An aspartate on a loop of the target, a transcriptional regulator from Stenotrophomonas, stood out as a negative charge beside a helix rich in arginines. A 77-residue minibinder was modelled across both loop and helix. All the structures described here, and every verdict on binding, came from computation rather than from laboratory measurement.

Target sequence: MPSQLAQPSTRQRFGNRLQVARKAMGLTQQQLGTRIGLEIDVAATRINRYERGVHDPDSETAQRLAKELGLPLAYLYSDNDILAEAILTFAKLPLESQEEALSLLKSLVNRQPGDKSPE

Starting binder sequence: PPPTLYDFYSEKEREILRRQMGEEDFERFRKFFDRLANGEDGDDDGEMSDEEYEFYDRLFEKFDQAYELIRELRRSQ

Backbone model:
Amino acid sequence: MPSQLAQPSTRQRFGNRLQVARKAMGLTQQQLGTRIGLEIDVAATRINRYERGVHDPDSETAQRLAKELGLPLAYLYSDNDILAEAILTFAKLPLESQEEALSLLKSLVNRQPGDKSPE
Amino acid sequence: PPPTLYDFYSEKEREILRRQMGEEDFERFRKFFDRLANGEDGDDDGEMSDEEYEFYDRLFEKFDQAYELIRELRRSQ
């Protein structure tokens, strides 16, 4: 059944976003690993494992990856594709536009009638 | 010249890798390592099969164990 192979895990989703961003910058796995401070002899293999979803980076390493790739850390961890796209788009806005977008999002939340139980 | 695993590890460290991983898995790892070090692990837009995932996971677990011994060796020097 393709549905089992089409539903990536949190690790696989993180890894795929990492790979897409790395390739968009024209970096090899070795180059990315070196740039975030991994030792040269493990740099490529560590990045490769993160991208394949075999291993999770610790929080400090994930922050360094996000910073080096110019991504919000929340984008890499988002399990919701709509939310991930919103995070990435929001991060590209200048500060004034971010404030306007946030105000708009808050107004949309306030328009929801019959508020459900908080989750 | 393109880098190889031998450029990243001393002979003593490579002996640790061979001993801990076994000769066959060390050779598979070396080939994989060399491809990554040269940037030759190209785009793979396909999903990894369960068998490939398990093989890959086991290979790197052996490497991780061997690498801890290498780190200890480096600290003692």
């Amino acid at each position: 059944m393709p549905s089992q192979l089409a539903q990536p895990s949190t690790r696989q989703r993180f890894g795929n976003r990492l790979q897409v961003a790395r390739k968009a910058m024209g970096l090899t796995q070795q180059q990315l690993g070196t740039r975030i401070g991994l030792e040269i002899d493990v740099a490529a293999t560590r990045i490769n494992r993160y991208e394949r979803g075999v291993h999770d980076p610790d929080s400090e390493t994930a922050q360094r990856l996000a910073k080096e790739l110019g991504l919000p850390l929340a984008y890499l961890y988002s399990d919701n594709d709509i939310l991930a796209e919103a995070i990435l788009t929001f991060a590209k806005l200048p500060l004034e536009s971010q404030e306007e977008a946030l105000s708009l999002l808050k107004s949309l939340v306030n328009r929801q009638p019959g508020d459900k139980s908080p989750e | 010249p393109p880098p190889t695993l031998y450029d990243f590890y001393s002979e003593k460290e490579r002996e640790i890798l061979r001993r801990q991983m076994g000769e066959e898995d060390f050779e598979r790892f070396r080939k994989f390592f060399d491809r990554l070090a040269n940037g030759e692990d190209g785009d793979d837009d396909g999903e990894m099969s369960d068998e490939e995932y398990e093989f890959y996971d086991r290979l790197f677990e052996k490497f991780d164990q061997a690498y801890e011994l290498i780190r200890e060796l480096r600290r003692s020097q």

That aspartate was target D41. In the starting model, binder F8 and Y9 reached it from the opening loop, and Y67 and R74 from helix 3. Binder helix 2 lay against target A44, T45 and N48, while helix 3 also met target V42, T45, R49 and R52. The binder had a D41 of its own, in the loop joining these helices. Each round was compared with the reference, the best design up to that point.

Round 1 introduced E11P and E68P, and predicted binding was essentially unchanged. Neither binder position, in helices 1 and 3 respectively, made a lasting contact with the target before or after. Proline often disrupts helices, but no clear cost appeared here. The starting design remained the reference.

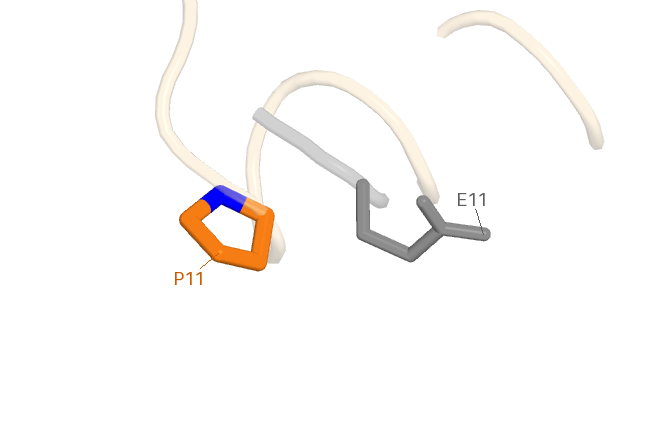
The E11P site, with the old side chain gray and the new one orange; target residues, blue in these close-ups, were too distant to be drawn here. Dashes in these pictures mark polar contacts in a single prediction; the text follows the consensus of the predictions, so the two can differ.

Round 2 combined F8H, F32I, D41E and E47R in the binder. The modelled interface deteriorated, and the set was dropped. F8 had rested on target I40 and D41, and F32 on target N48, whereas the two acidic loop residues had made little or no contact. The variant could not be placed reliably, so the loss of phenylalanine packing was only a possible cause.

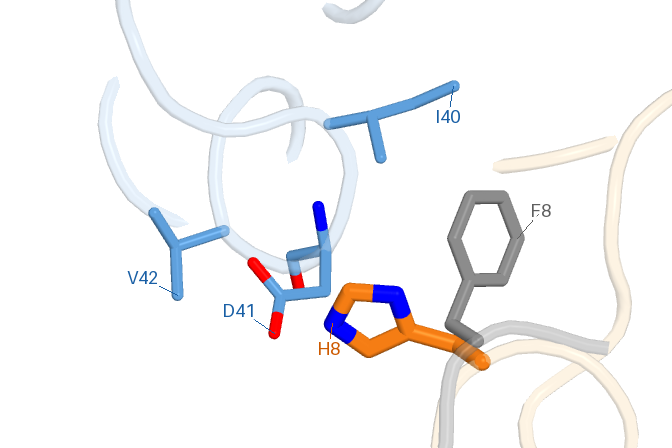
F8H near target I40, D41 and V42, with the variant superimposed on the earlier pose.

In round 3, F33R, E47K, D57S and F60Q reduced predicted binding and were discarded. Binder F33 and F60 had both covered target T45, with F60 also against R49, and binder D57 had touched target V54. No dependable binding mode emerged. Replacing nonpolar rings with polar groups, while adding positive charge opposite an arginine-rich helix, may have been doubly unfavorable.

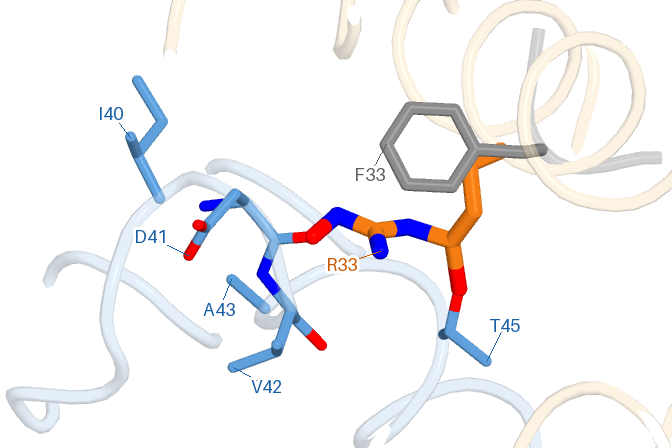
F33R beside target I40, D41, V42, A43 and T45.

Round 4 made F8L, L36I, F60Y and D64E, and the modelled interface improved. Binder L8 still lay on target I40 and D41, and I36 kept target A44 and N48 but left T45. On helix 3, Y60 preserved the ring's packing on target T45 and R49 and added a hydrogen bond to T45. The longer E64 formed its salt bridge with target R46 instead of R49, which now paired with binder D57. Engaging both arginines may have outweighed the loss of a hydrogen bond from binder Y67 to target D41, though no single mutation could be credited. All four entered the reference.

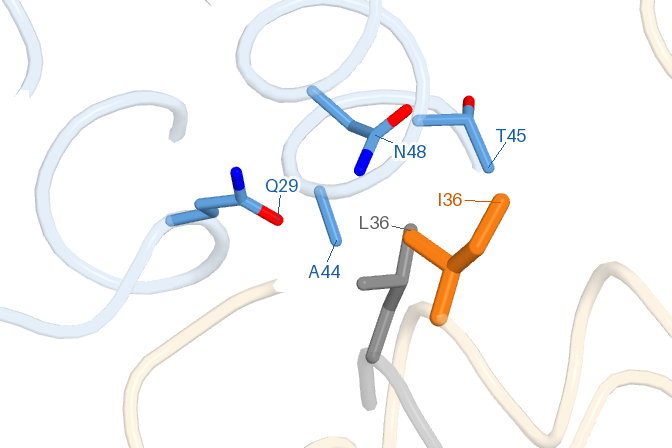
L36I among target Q29, A44, T45 and N48.

The mutations of round 5, L8R, F33L, D43L and Y53F, were together expected to hurt and were not kept. Binder R8 gained a salt bridge to target D41, and F53 stayed on target R52 while reaching V54. However, L33 gave up most of the phenylalanine's contact with target D41 and T45, and L43 lost a hydrogen bond to target Q19. The binder also shifted, making some new contacts but separating its I36 from target N48 and its D57 from target R52. The gains apparently did not cover the losses.

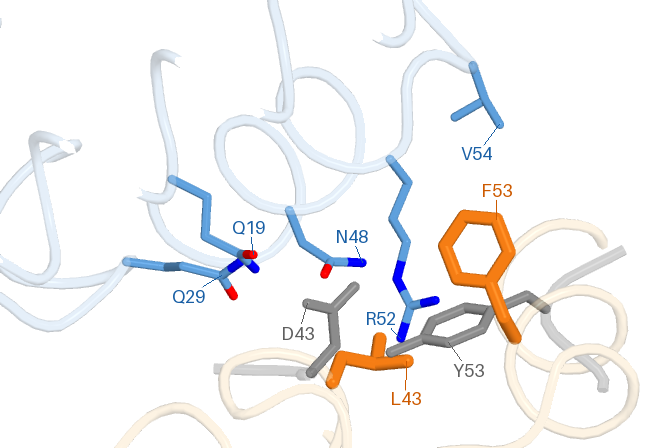
Y53F and D43L with target Q19, Q29, N48, R52 and V54.

Round 6 tried D43E, Y53F, Y60L and E64Q. Predicted binding was sharply reduced, and the reference stood. The set removed the binder ring that had lain on target T45 and R49, along with the charge that had paired with target R46. Those were plausible causes, but without a trustworthy model of the complex they could not be separated from the milder changes facing target Q19 and R52.

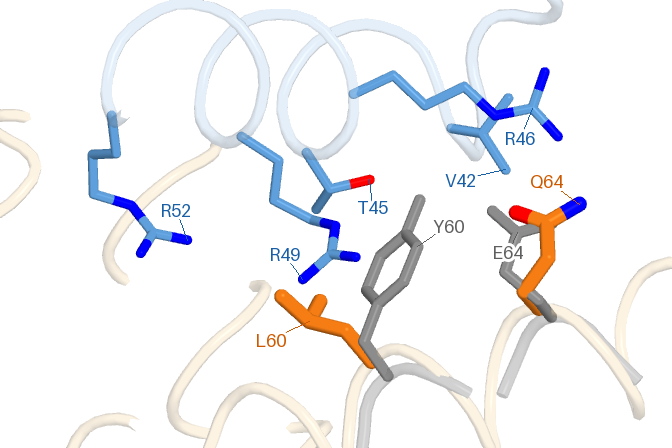
Y60L and E64Q, overlaid on the earlier pose, near target V42, T45, R46, R49 and R52.

With E40S, D41P, D43A and Y60F in round 7, predicted binding was about the same, so the reference was retained. Binder P41 settled against target G26, L27 and T28, and S40 grazed T28, while A43 lost the bond to target Q19. F60 kept the packing on target T45 and R49 without the hydrogen bond. Binder D57 also parted from target R52, and F63 from target V42. Gains and losses may have cancelled, but the result suggested that the ring at position 60 mattered more than its hydroxyl.

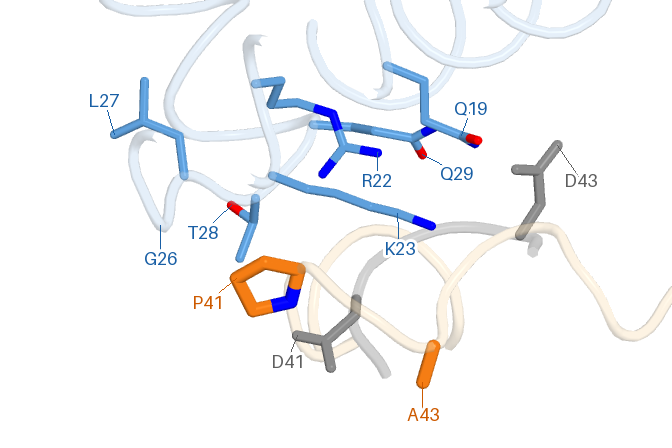
Binder D41P and D43A beside target Q19, R22, K23 and G26 through Q29.

Round 8 brought Y56L and Y67Q to helix 3, and the modelled interface deteriorated. L56 lost the tyrosine's light contact with target T45 and R52. Q67 formed a hydrogen bond to target D41 but no longer spread across E39, D41 and V42. The contact of binder F63 with target V42 and the salt bridge from binder R74 to target D41 also disappeared. A polar bond seemed a poor substitute for broad aromatic packing, and neither mutation was kept.

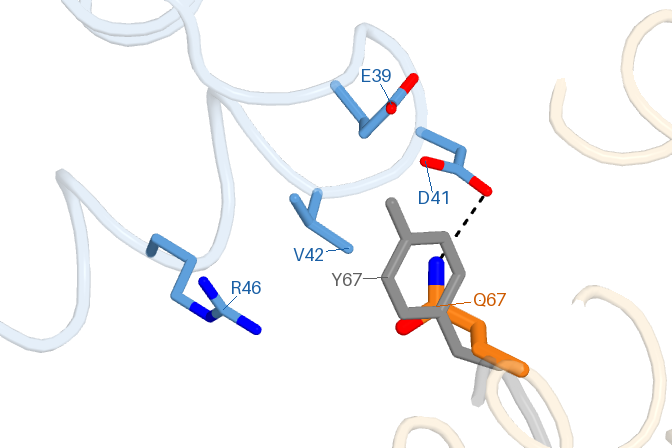
Y67Q facing target E39, D41, V42 and R46.

Round 9 paired T4V with Y56F, and predicted binding was improved. Where binder Y56 had only brushed target T45 and R52, F56 packed against T45 and R49. Without its hydroxyl, the ring perhaps sat more easily on the threonine methyl group and the arginine's hydrocarbon stem. Position 4 made no consistent contact in either form, but neighboring P3 now reached target Q30, so T4V may have contributed. Both were carried forward.

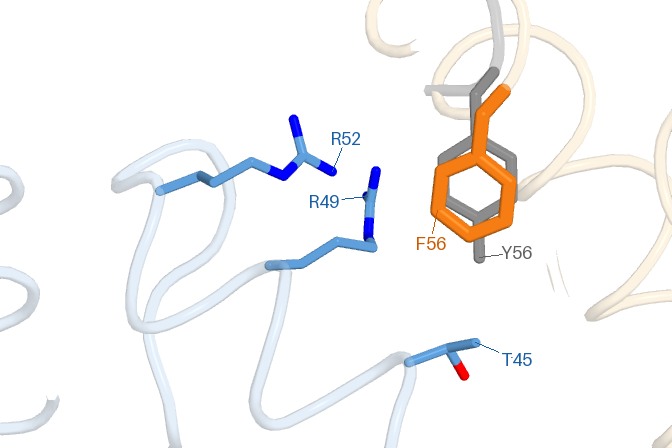
Y56F with target T45, R49 and R52.

In round 10, the binder loop mutations E40D and D41P were expected to help, and they joined the reference. The contacts did not explain this. Binder E40 had skimmed target R22 and T28, and binder D41 had leaned on target K23, yet neither replacement touched the target consistently. The salt bridge from binder R74 to target D41 was lost as well.

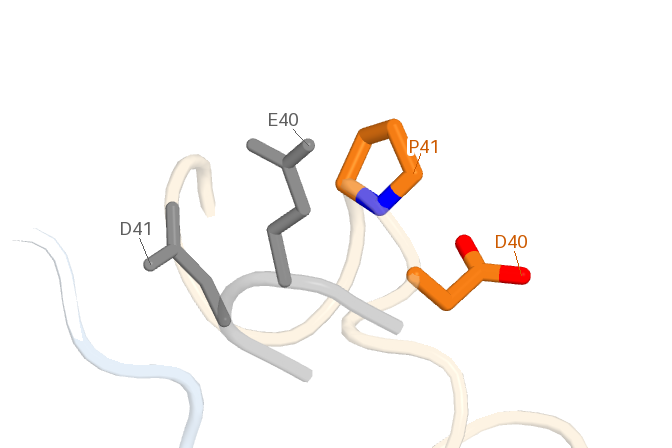
Binder D41P and E40D, with the old binder superimposed on the new pose and no target residue near enough to draw.

Round 11 applied L8N, Y53L, Y60N and E64W. The modelled interface deteriorated badly, and the set was rejected. In the reference, binder L8 had covered target I40 and D41, Y53 had lain on R52, Y60 on T45 and R49, and both Y60 and E64 had bonded to R46. The variant had no reliable placement, probably because so much packing surface and a complementary charge were removed at once.

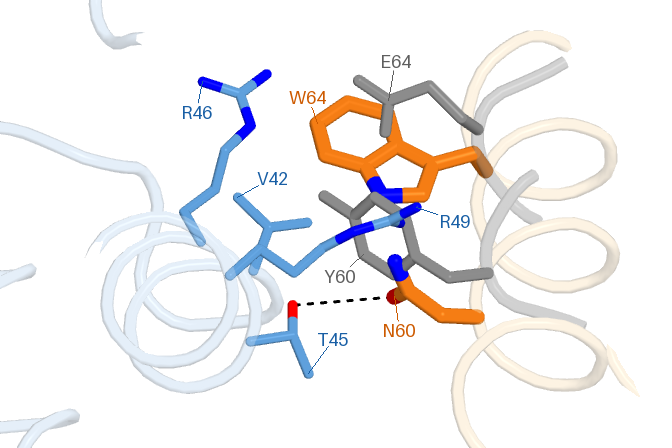
Y60N and E64W near target V42, T45, R46 and R49.

After L5P, A37N, Y53K and D57S in round 12, predicted binding was greatly reduced, leaving the reference as it was. Binder L5 and A37 had made only glancing contacts, but Y53 had rested on target R52, and D57 had formed salt bridges with target R49 and R52. Removing that acid and placing a lysine nearby could have turned attraction into repulsion, although the new complex was too uncertain to show it.

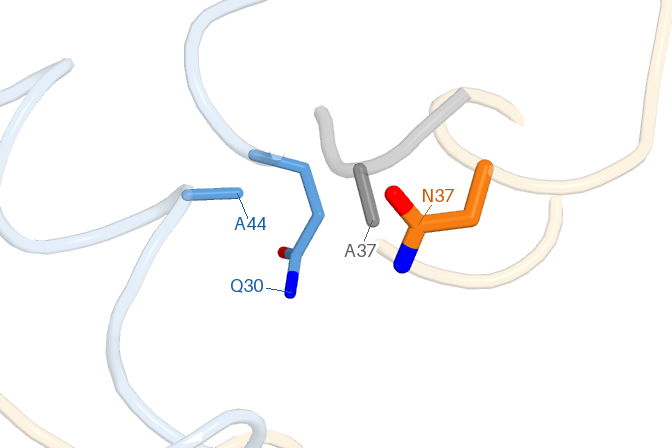
A37N near target Q30 and A44, with the variant overlaid on the earlier pose.

Round 13 introduced D34A, P41V, G42D and R71Q. Predicted binding was greatly improved, and this variant became the reference. Binder G42 had made no lasting contact, whereas D42 formed salt bridges with target R22 and K23, and V41 now lightly touched target Q29 and N48. Positions 34 and 71 stayed out of the interface. Elsewhere, binder L5 closed onto target D41 and A37 onto target Q30, while Y60 lost its hydrogen bond to target R46. Matching an acid to the basic patch was the likeliest explanation, but G42D was never tested alone.

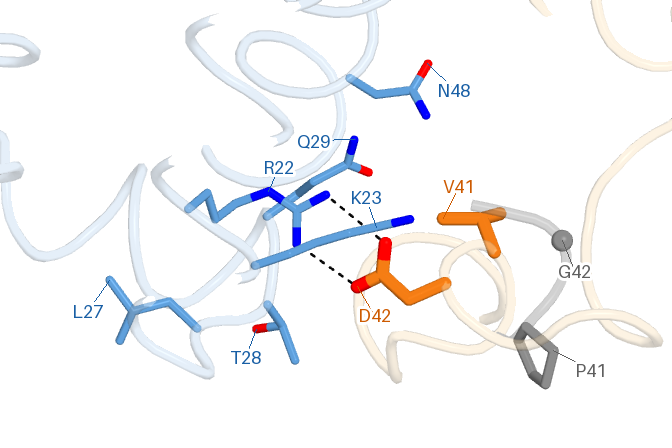
G42D and P41V with target R22, K23, L27, T28, Q29 and N48, the old binder being superimposed on the new pose.

Round 14 tested L5A, I36V, V41E and Y60M, a set expected to hurt severely and therefore dropped. It shortened the binder side chains lying on target D41 (L5) and on target A44 and N48 (I36), put a charge near target Q29, and exchanged the ring over target T45 and R49 for a flexible chain. No convincing pose resulted, so an accumulated loss of packing remained an inference.

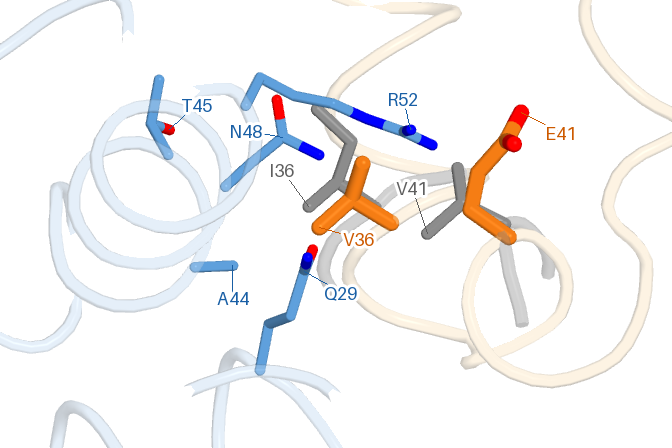
I36V and V41E among target Q29, A44, T45, N48 and R52.

In round 15, with P3N, F33Y, Y60L and Y67T, the modelled interface deteriorated markedly, and the reference was kept. Binder Y33 gained hydrogen bonds to target Q30 and the backbone of I40, and L60 still touched target T45 and R49. But N3 let go of target Q30 and I40, and the short T67 lost the tyrosine's hold on target D41 and V42. Binder L5 also left target D41, and F56 left target R49. As in round 8, new hydrogen bonds did not appear to repay lost packing.

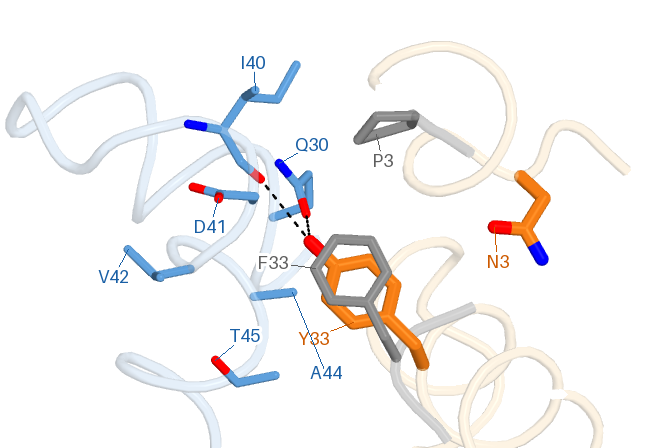
F33Y and P3N beside target Q30, I40, D41, V42, A44 and T45.

Round 16 placed F29H and A37Q in helix 2. Predicted binding was strongly reduced, and both were discarded. Binder F29 had grazed target T45 and A37 had fitted against target Q30, but neither replacement held a contact. Binder G39 and D40 found new partners, while P3 came off target Q30, L8 off target D41 and I36 off target A44. Glutamine may have been too large for the alanine's space, which would also fit A37N in round 12, though neither was isolated.

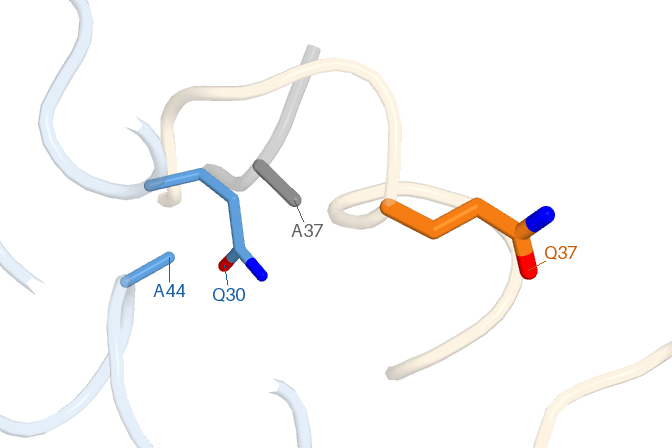
A37Q next to target Q30 and A44.

The best design overall came from round 13, with predicted binding far better than at the start. It carried T4V, F8L, D34A, L36I, E40D, D41V, G42D, Y56F, F60Y, D64E and R71Q.

Final binder sequence: PPPVLYDLYSEKEREILRRQMGEEDFERFRKFFARIANGDVDDDDGEMSDEEYEFFDRLYEKFEQAYELIQELRRSQ

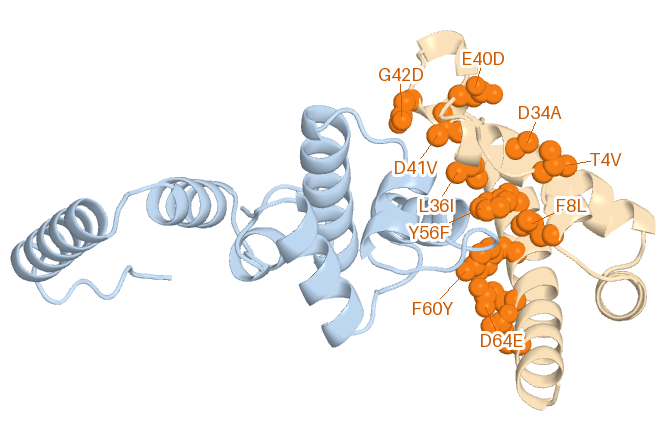
The final complex, with the target pale blue, the binder pale orange and side chains that differed from the start as orange spheres.

Because mutations always came in groups, the lessons for single positions remained tentative. Along binder helix 3, the predictions favored aromatic rings interleaved with acids. F56 and Y60 covered target T45 and R49, with phenylalanine also tolerated at 60, and Y53 lay on target R52 while hydrogen bonding to N48. Binder D57, E61 and E64 between them met the charges of target R46, R49 and R52.

Around target I40, D41 and V42, the favored arrangement was a nonpolar and aromatic cover from binder P3, L5, L8, F33 and F63, with Y9 and Y67 adding hydrogen bonds to the aspartate. The models also favored isoleucine at binder 36 against target A44 and N48, a small residue at 37 against target Q30, and an acid at 42 facing target R22 and K23. They disfavored sets that replaced helix 3 rings with aliphatic or polar side chains, removed the acids at 57 or 64, enlarged position 37, or brought positive charge toward the target's arginines.